# Mutating a minibinder against an invasion associated locus B protein

The target is an invasion associated locus B family protein from Alphaproteobacteria.

Target sequence: MRVIAATIAALSMTAAAQAQEPQQVATYQDWMVFTYDTAEGDRICYAVTEPKDTSPVSANHGDVFFSVSSWKSGAASNQPSFMAGYQLQNGSEPMVRVGSDRWEMFSAEREGFIDSARQEQRLVDAMRRGREMRVSATSARSTATNYTFSLLGISKALERVEQACS

Starting minibinder: NFFSSSSSRRLKLLYILFSIILRYLYIKYRKLKEKNDDDDDDDEEEEEYKELYKEEREEFEEFLDSQ

Computed backbone of the complex, before any changes:
Amino acid sequence: MRVIAATIAALSMTAAAQAQEPQQVATYQDWMVFTYDTAEGDRICYAVTEPKDTSPVSANHGDVFFSVSSWKSGAASNQPSFMAGYQLQNGSEPMVRVGSDRWEMFSAEREGFIDSARQEQRLVDAMRRGREMRVSATSARSTATNYTFSLLGISKALERVEQACS
Amino acid sequence: NFFSSSSSRRLKLLYILFSIILRYLYIKYRKLKEKNDDDDDDDEEEEEYKELYKEEREEFEEFLDSQ
Repeated sequence: MRVIAATIAALSMTAAAQAQEPQQVATYQDWMVFTYDTAEGDRICYAVTEPKDTSPVSANHGDVFFSVSSWKSGAASNQPSFMAGYQLQNGSEPMVRVGSDRWEMFSAEREGFIDSARQEQRLVDAMRRGREMRVSATSARSTATNYTFSLLGISKALERVEQACS
Repeated sequence: NFFSSSSSRRLKLLYILFSIILRYLYIKYRKLKEKNDDDDDDDEEEEEYKELYKEEREEFEEFLDSQ
């Protein structure tokens, strides 16, 4: 366990300290695919998009993203993440909707995530079948925020992520 | 445009990468914490991931502040 944890920490510090940056390898409609090669020989591959619609329009939302990522080593596979441009309210649970299905996320600082591999798979499978995804969240200032993400291109993007990190 | 070739684009790409790593570390820590309701065999691993998450979060926030 120490070896795995030390490797991951070294990768992150190297990324911050070095001039290397993620490389864009594809764009499929509304989704971009990037890769990042770590100093230890691993690779992080991810599909990412920005929201098409943001509310309330009067608020400054900062940089908001949704990503699905895999590591070549198998440390993670097709893991979805919500990234807010602001601090999320402590203990709040961002809600993800695709069609009539929904998922509650746990929040950590600026990020929302799902902590069950089965629910991650269920969400990603729904994303492949859907056309749009809605995320609702609550800021640390108690502002309710809502985002619409296009799912156009996600299936091809995830194929590319798999190819790049297999 | 977020994905244009600018310094702003590079910073946003690094932000996304840091968030992916932080998410991985945080989930590992939460899973180990939930598993270790008692003070069992996995306390050392839980503390290791908790500390790694803390260190990476601090480095990320310093990176953001330096930009």

All structures and outcomes here come from computation, and none from experiment.

## The rim near the target's D115

Does binding weaken when the starting design takes the E34Q/E45K mutations?

Result: No, it is predicted to stay level. Neither binder glutamate, E34 in the first helix or E45 in the second, has a steady partner. Afterwards Q34 only grazes the target's D115 and K45 remains unengaged, which may be why the charge changes matter little. The starting design remains the incumbent, the best so far.

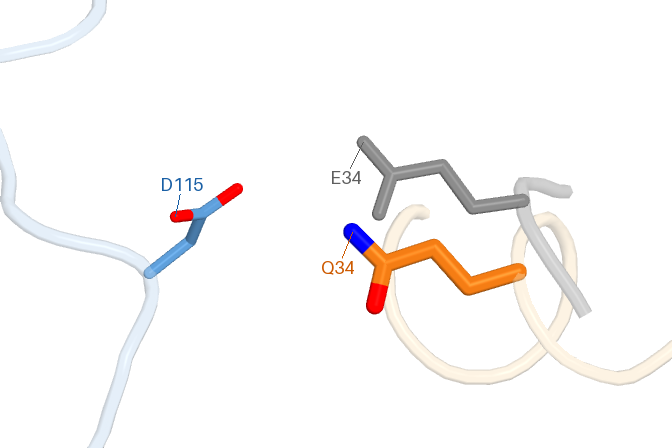
E34Q beside the target's D115, with the old side chain gray, the new one orange and target residues blue. Throughout, dashed lines are the polar contacts of just the one model drawn; the text follows the consensus of the predictions, so the two can differ.

Is R30D an upgrade?

Result: No, more of a predicted sidegrade. In the binder's first helix, R30 rests against the target's F106 and forms a salt bridge with D115. The short, acidic D30 keeps neither contact, so these interactions appear dispensable. The incumbent stays.

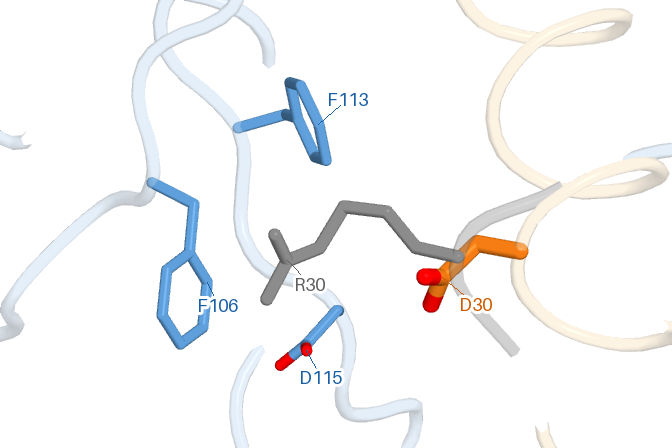
R30D with the target's F106, F113 and D115.

## The binder's opening loop and second helix

What does F2M/L52E do to the bound state?

Result: The bound state is predicted to be stabilised. In the binder's opening loop, F2 lies against the target's E50 and F65. Flexible M2 keeps both and also reaches M32 and T49. In the second helix, position 52 trades the target's A5 for I8.

Methionine may fit its surroundings better than a rigid ring, but the mutations arrive together and neither can claim the credit. Both carry forward in the new incumbent.

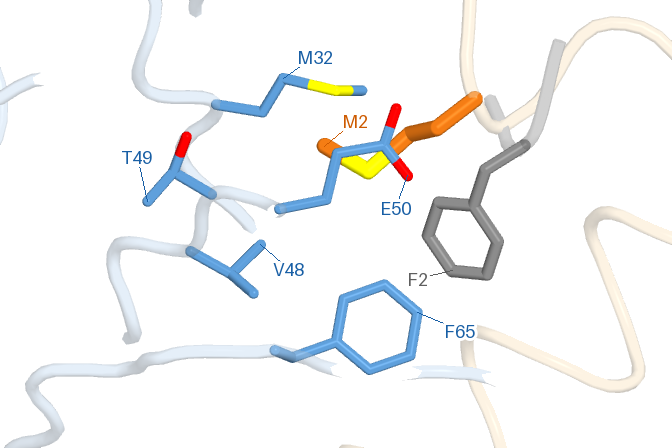
F2M among the target's M32, V48, T49, E50 and F65.

Does binding drop after L64E?

Result: Yes, predicted binding goes down. Near the end of the binder's second helix, L64 leans on the target's R110, and glutamate turns that contact into a salt bridge. Exposed charge pairs compete with water, so this one may be worth less than the leucine's packing. The binder's F18 also loses touch with the target's S12 and M13. The incumbent keeps L64.

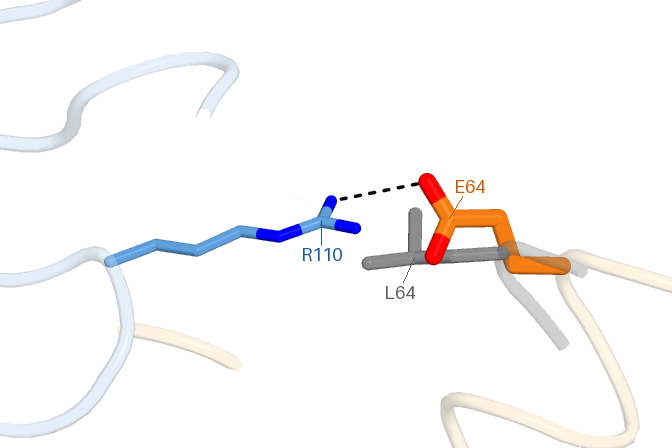
L64E next to the target's R110.

## Along the target's N-terminal stretch

Does F18Y count as an upgrade?

Result: No, the prediction is a sidegrade. From the binder's first helix, F18 touches the target's L11, S12, M13 and A16. Tyrosine, which adds a polar hydroxyl to the ring, retains only M13. That wider packing seems to contribute little, and the incumbent is unchanged.

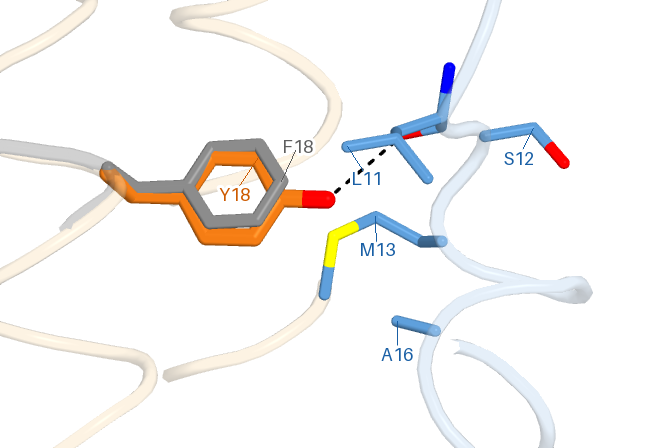
F18Y with the target's L11, S12, M13 and A16.

How would you characterise the impact of R10Y on the bound state?

Result: The bound state is predicted to be strongly destabilised. R10, early in the binder's first helix, forms a salt bridge with the target's E21 and a hydrogen bond to the backbone of A17. With tyrosine, the candidate has no reliable modelled position on the target. Losing a long, positive side chain or accommodating a stiff ring could each be responsible. R10 stays.

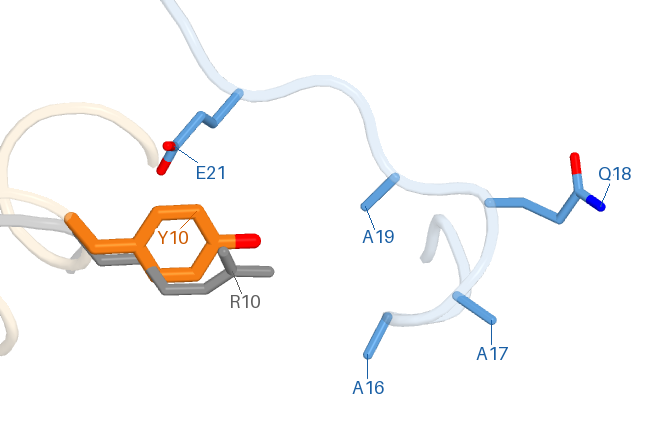
R10Y near the target's A16, A17, Q18, A19 and E21.

Is binding reduced by E56L?

Result: No, it is predicted to go up instead. E56, in the binder's second helix, only brushes the target's L11 and S12, whereas leucine settles against I8. The binder's I21, L25 and E52 also pick up the target's I4. This stretch of the target is largely hydrophobic, so it plausibly prefers a nonpolar neighbour to a carboxylate. E56L joins F2M/L52E in the incumbent.

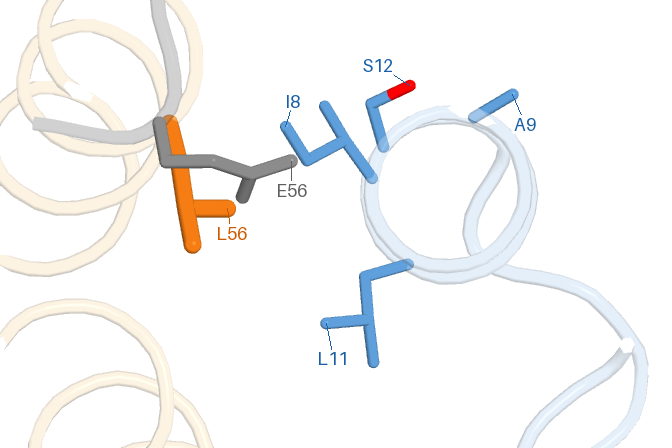
E56L facing the target's I8, A9, L11 and S12.

Is E48D an improvement?

Result: No, it comes out as a predicted sidegrade. The binder's second-helix E48 forms a salt bridge with the target's R2. Aspartate has the same charge but a shorter reach, and finds no lasting partner. The bridge apparently adds little, and the incumbent stands.

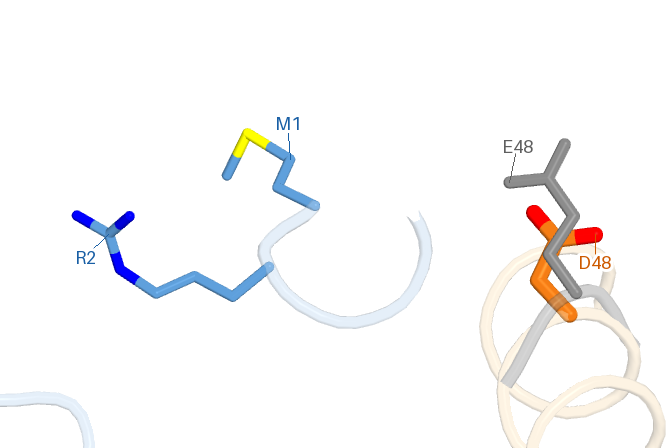
E48D near the target's M1 and R2.

How does the bound state respond to L17F?

Result: It is predicted to be greatly destabilised. L17, midway along the binder's first helix, nestles against the target's L11, P22 and Y36. Phenylalanine keeps Y36, loses L11 and P22, and touches I44, while the binder's I21 loses its own contact with I44. The larger ring may be crowding a site that suits leucine, though the contacts alone do not explain so large a drop. L17 stays.

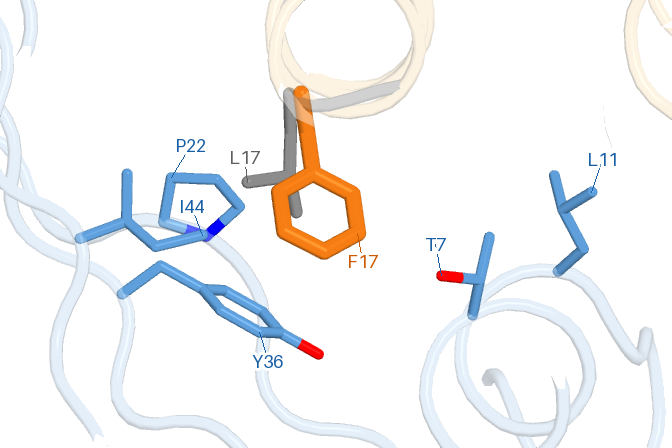
L17F among the target's T7, L11, P22, Y36 and I44.

## The first helix against the target's strands

Does binding fall with R23T?

Result: No, predicted binding rises sharply instead. The binder's R23 looks well connected: it packs against the target's Q79 and F113, forms hydrogen bonds with Q79 and the I114 backbone, and makes a salt bridge with E120. Threonine gives these up to sit against the target's S81 and form a hydrogen bond with it.

Meanwhile, the binder's I20 gains the target's S67 and M83. A reasonable inference is that the smaller side chain lets the helix seat more snugly while still offering a polar partner. R23T enters the incumbent.

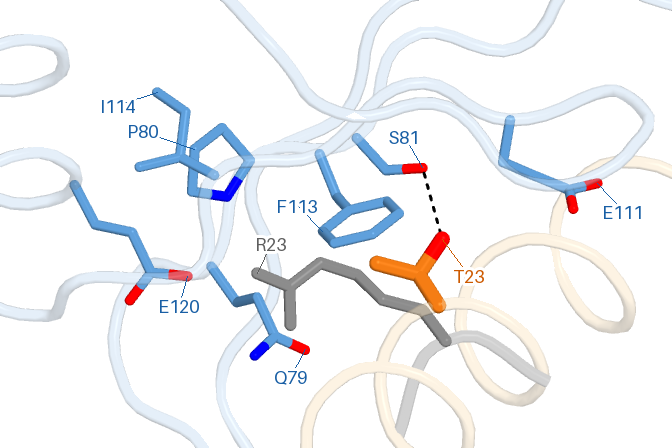
R23T with the target's Q79, P80, S81, E111, F113, I114 and E120.

Would I16R be an upgrade?

Result: No, it is a large predicted downgrade. The binder's I16 sits in a hydrophobic patch made of the target's Y46, V48, F65 and M83. The arginine candidate yields no trustworthy bound arrangement, probably because a long, charged side chain is costly to bury there. The incumbent keeps I16.

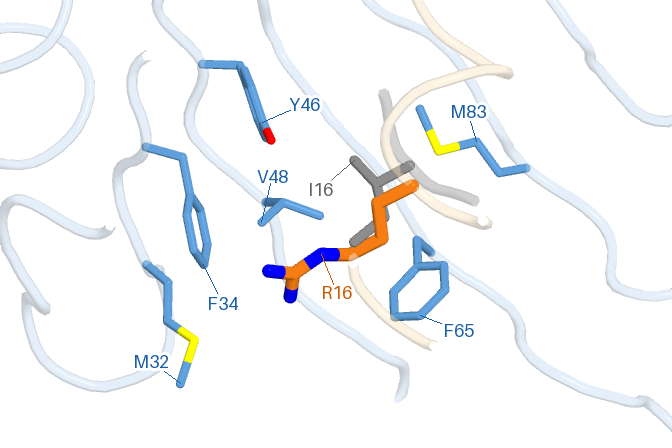
I16R, laid onto the incumbent's pose, among the target's M32, F34, Y46, V48, F65 and M83.

## Around the target's R2 and D115

What is the impact of E48K on the bound state?

Result: The bound state is predicted to be essentially unaltered. In the current incumbent, the binder's E48 makes only glancing contact with the target's R2, and lysine lies against M1 instead. With both shortening and charge reversal tolerated, position 48 seems to have little influence. E48 remains.

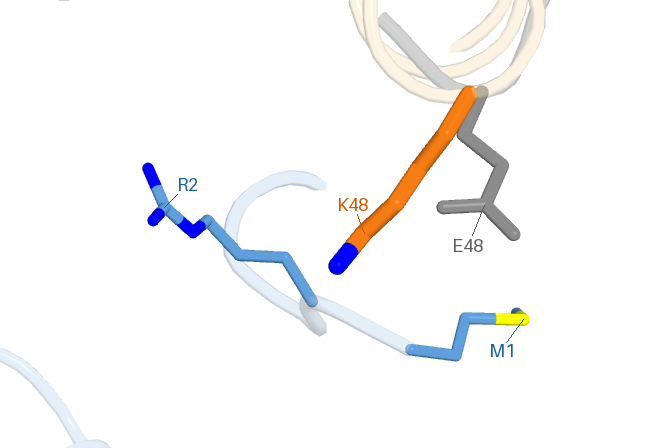
E48K beside the target's M1 and R2.

Does K31Q weaken binding?

Result: No, predicted binding holds level. K31, in the binder's first helix, only skims the target's D115, and neutral glutamine does the same. The opposite charges are probably too loosely paired to matter. The incumbent is retained.

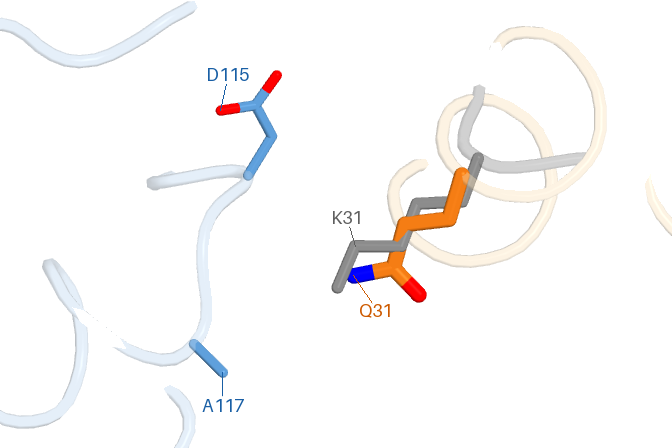
K31Q near the target's D115 and A117.

Is the combination K31Q/E45L an upgrade?

Result: No, a predicted sidegrade. The binder's Q31 again hardly reaches the target's D115, while L45 touches the target's M1 where E45 has no stable contact. Since K31Q alone changes little, the leucine appears to add little too, perhaps because a chain end makes a mobile partner. Neither mutation is kept.

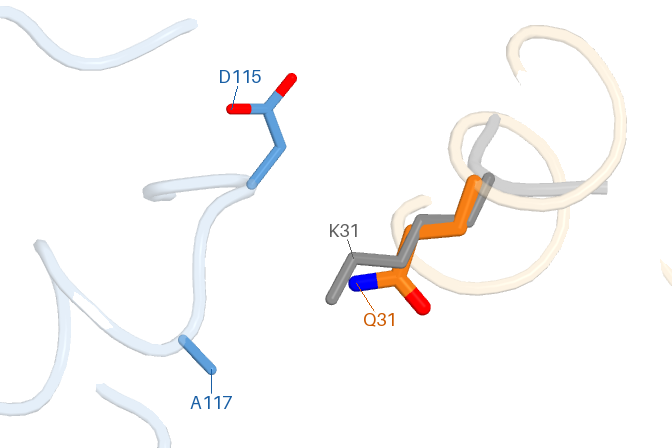
K31Q, from the K31Q/E45L candidate, with the target's D115 and A117.

## Packing across the target's strands

How does F3W/I20H affect the bound state?

Result: The bound state is predicted to be severely destabilised. F3, in the binder's opening loop, rests on the target's M32 and F34, and I20 in the first helix contacts Y46, S67, S69 and M83. The mutated binder cannot be placed on the target with confidence. Tryptophan may be too bulky, or histidine too polar and differently shaped, but the pair leaves the cause open. The incumbent keeps F3 and I20.

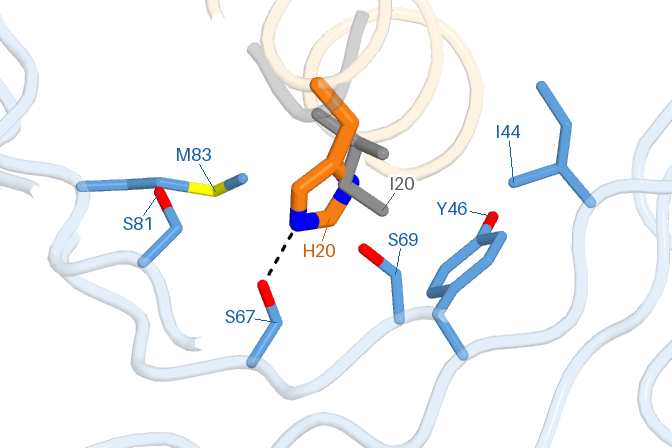
I20H among the target's I44, Y46, S67, S69, S81 and M83.

Does binding go down after I27V?

Result: No, it is expected to stay about level. The binder's I27 touches the target's Q79 and F113. Valine, a carbon smaller, keeps F113, while the binder's T23 picks up Q79, which may offset the trim. The incumbent stays.

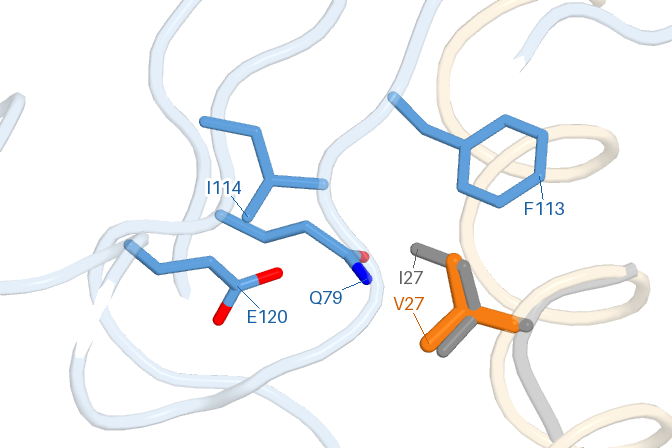
I27V with the target's Q79, F113, I114 and E120.

## What this target wants from a binder

The best design overall carries F2M/R23T/L52E/E56L. It has a confidently modelled interface and is predicted to bind far better than the starting design.

Final minibinder: NMFSSSSSRRLKLLYILFSIILTYLYIKYRKLKEKNDDDDDDDEEEEEYKEEYKELREEFEEFLDSQ

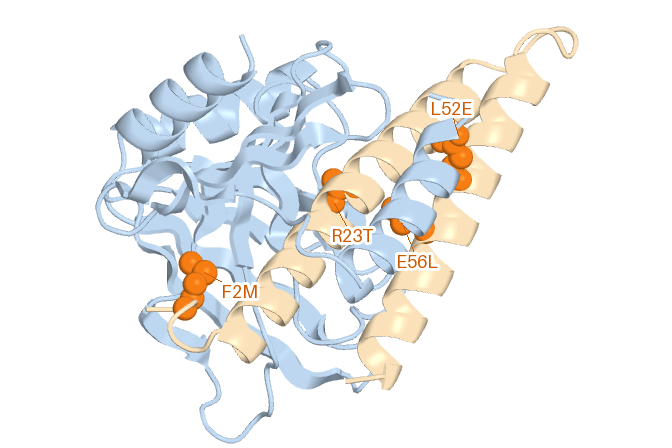
The whole final complex, with the target pale blue, the binder pale orange and the side chains that differ from the start as orange spheres.

The predictions favor a first helix that lays medium-sized aliphatic side chains across the target's strands. The binder's I16 meets the target's Y46, V48, F65 and M83, with I20 alongside, and L17 meets P22 and Y36. At binder position 23, they favor a small, polar threonine paired with the target's S81 over a far-reaching arginine. At position 10, they prefer arginine to tyrosine.

In the second helix, the predictions favor leucine over glutamate at both 56, against the target's I8, and 64, against R110. The binder's M2 and E52 are supported only as a pair, and the case for keeping F3 and I20 likewise rests on a joint change. Binder positions 18, 27, 30, 31, 34, 45 and 48 tolerate the substitutions tried.

The changes to avoid, on these predictions, are a charge at 16, a bulky ring at 17 and the F3W/I20H combination. Salt bridges are a poor guide here: the one gained at 64 accompanies weaker predicted binding, while those at 23, 30 and 48 can go without a predicted penalty.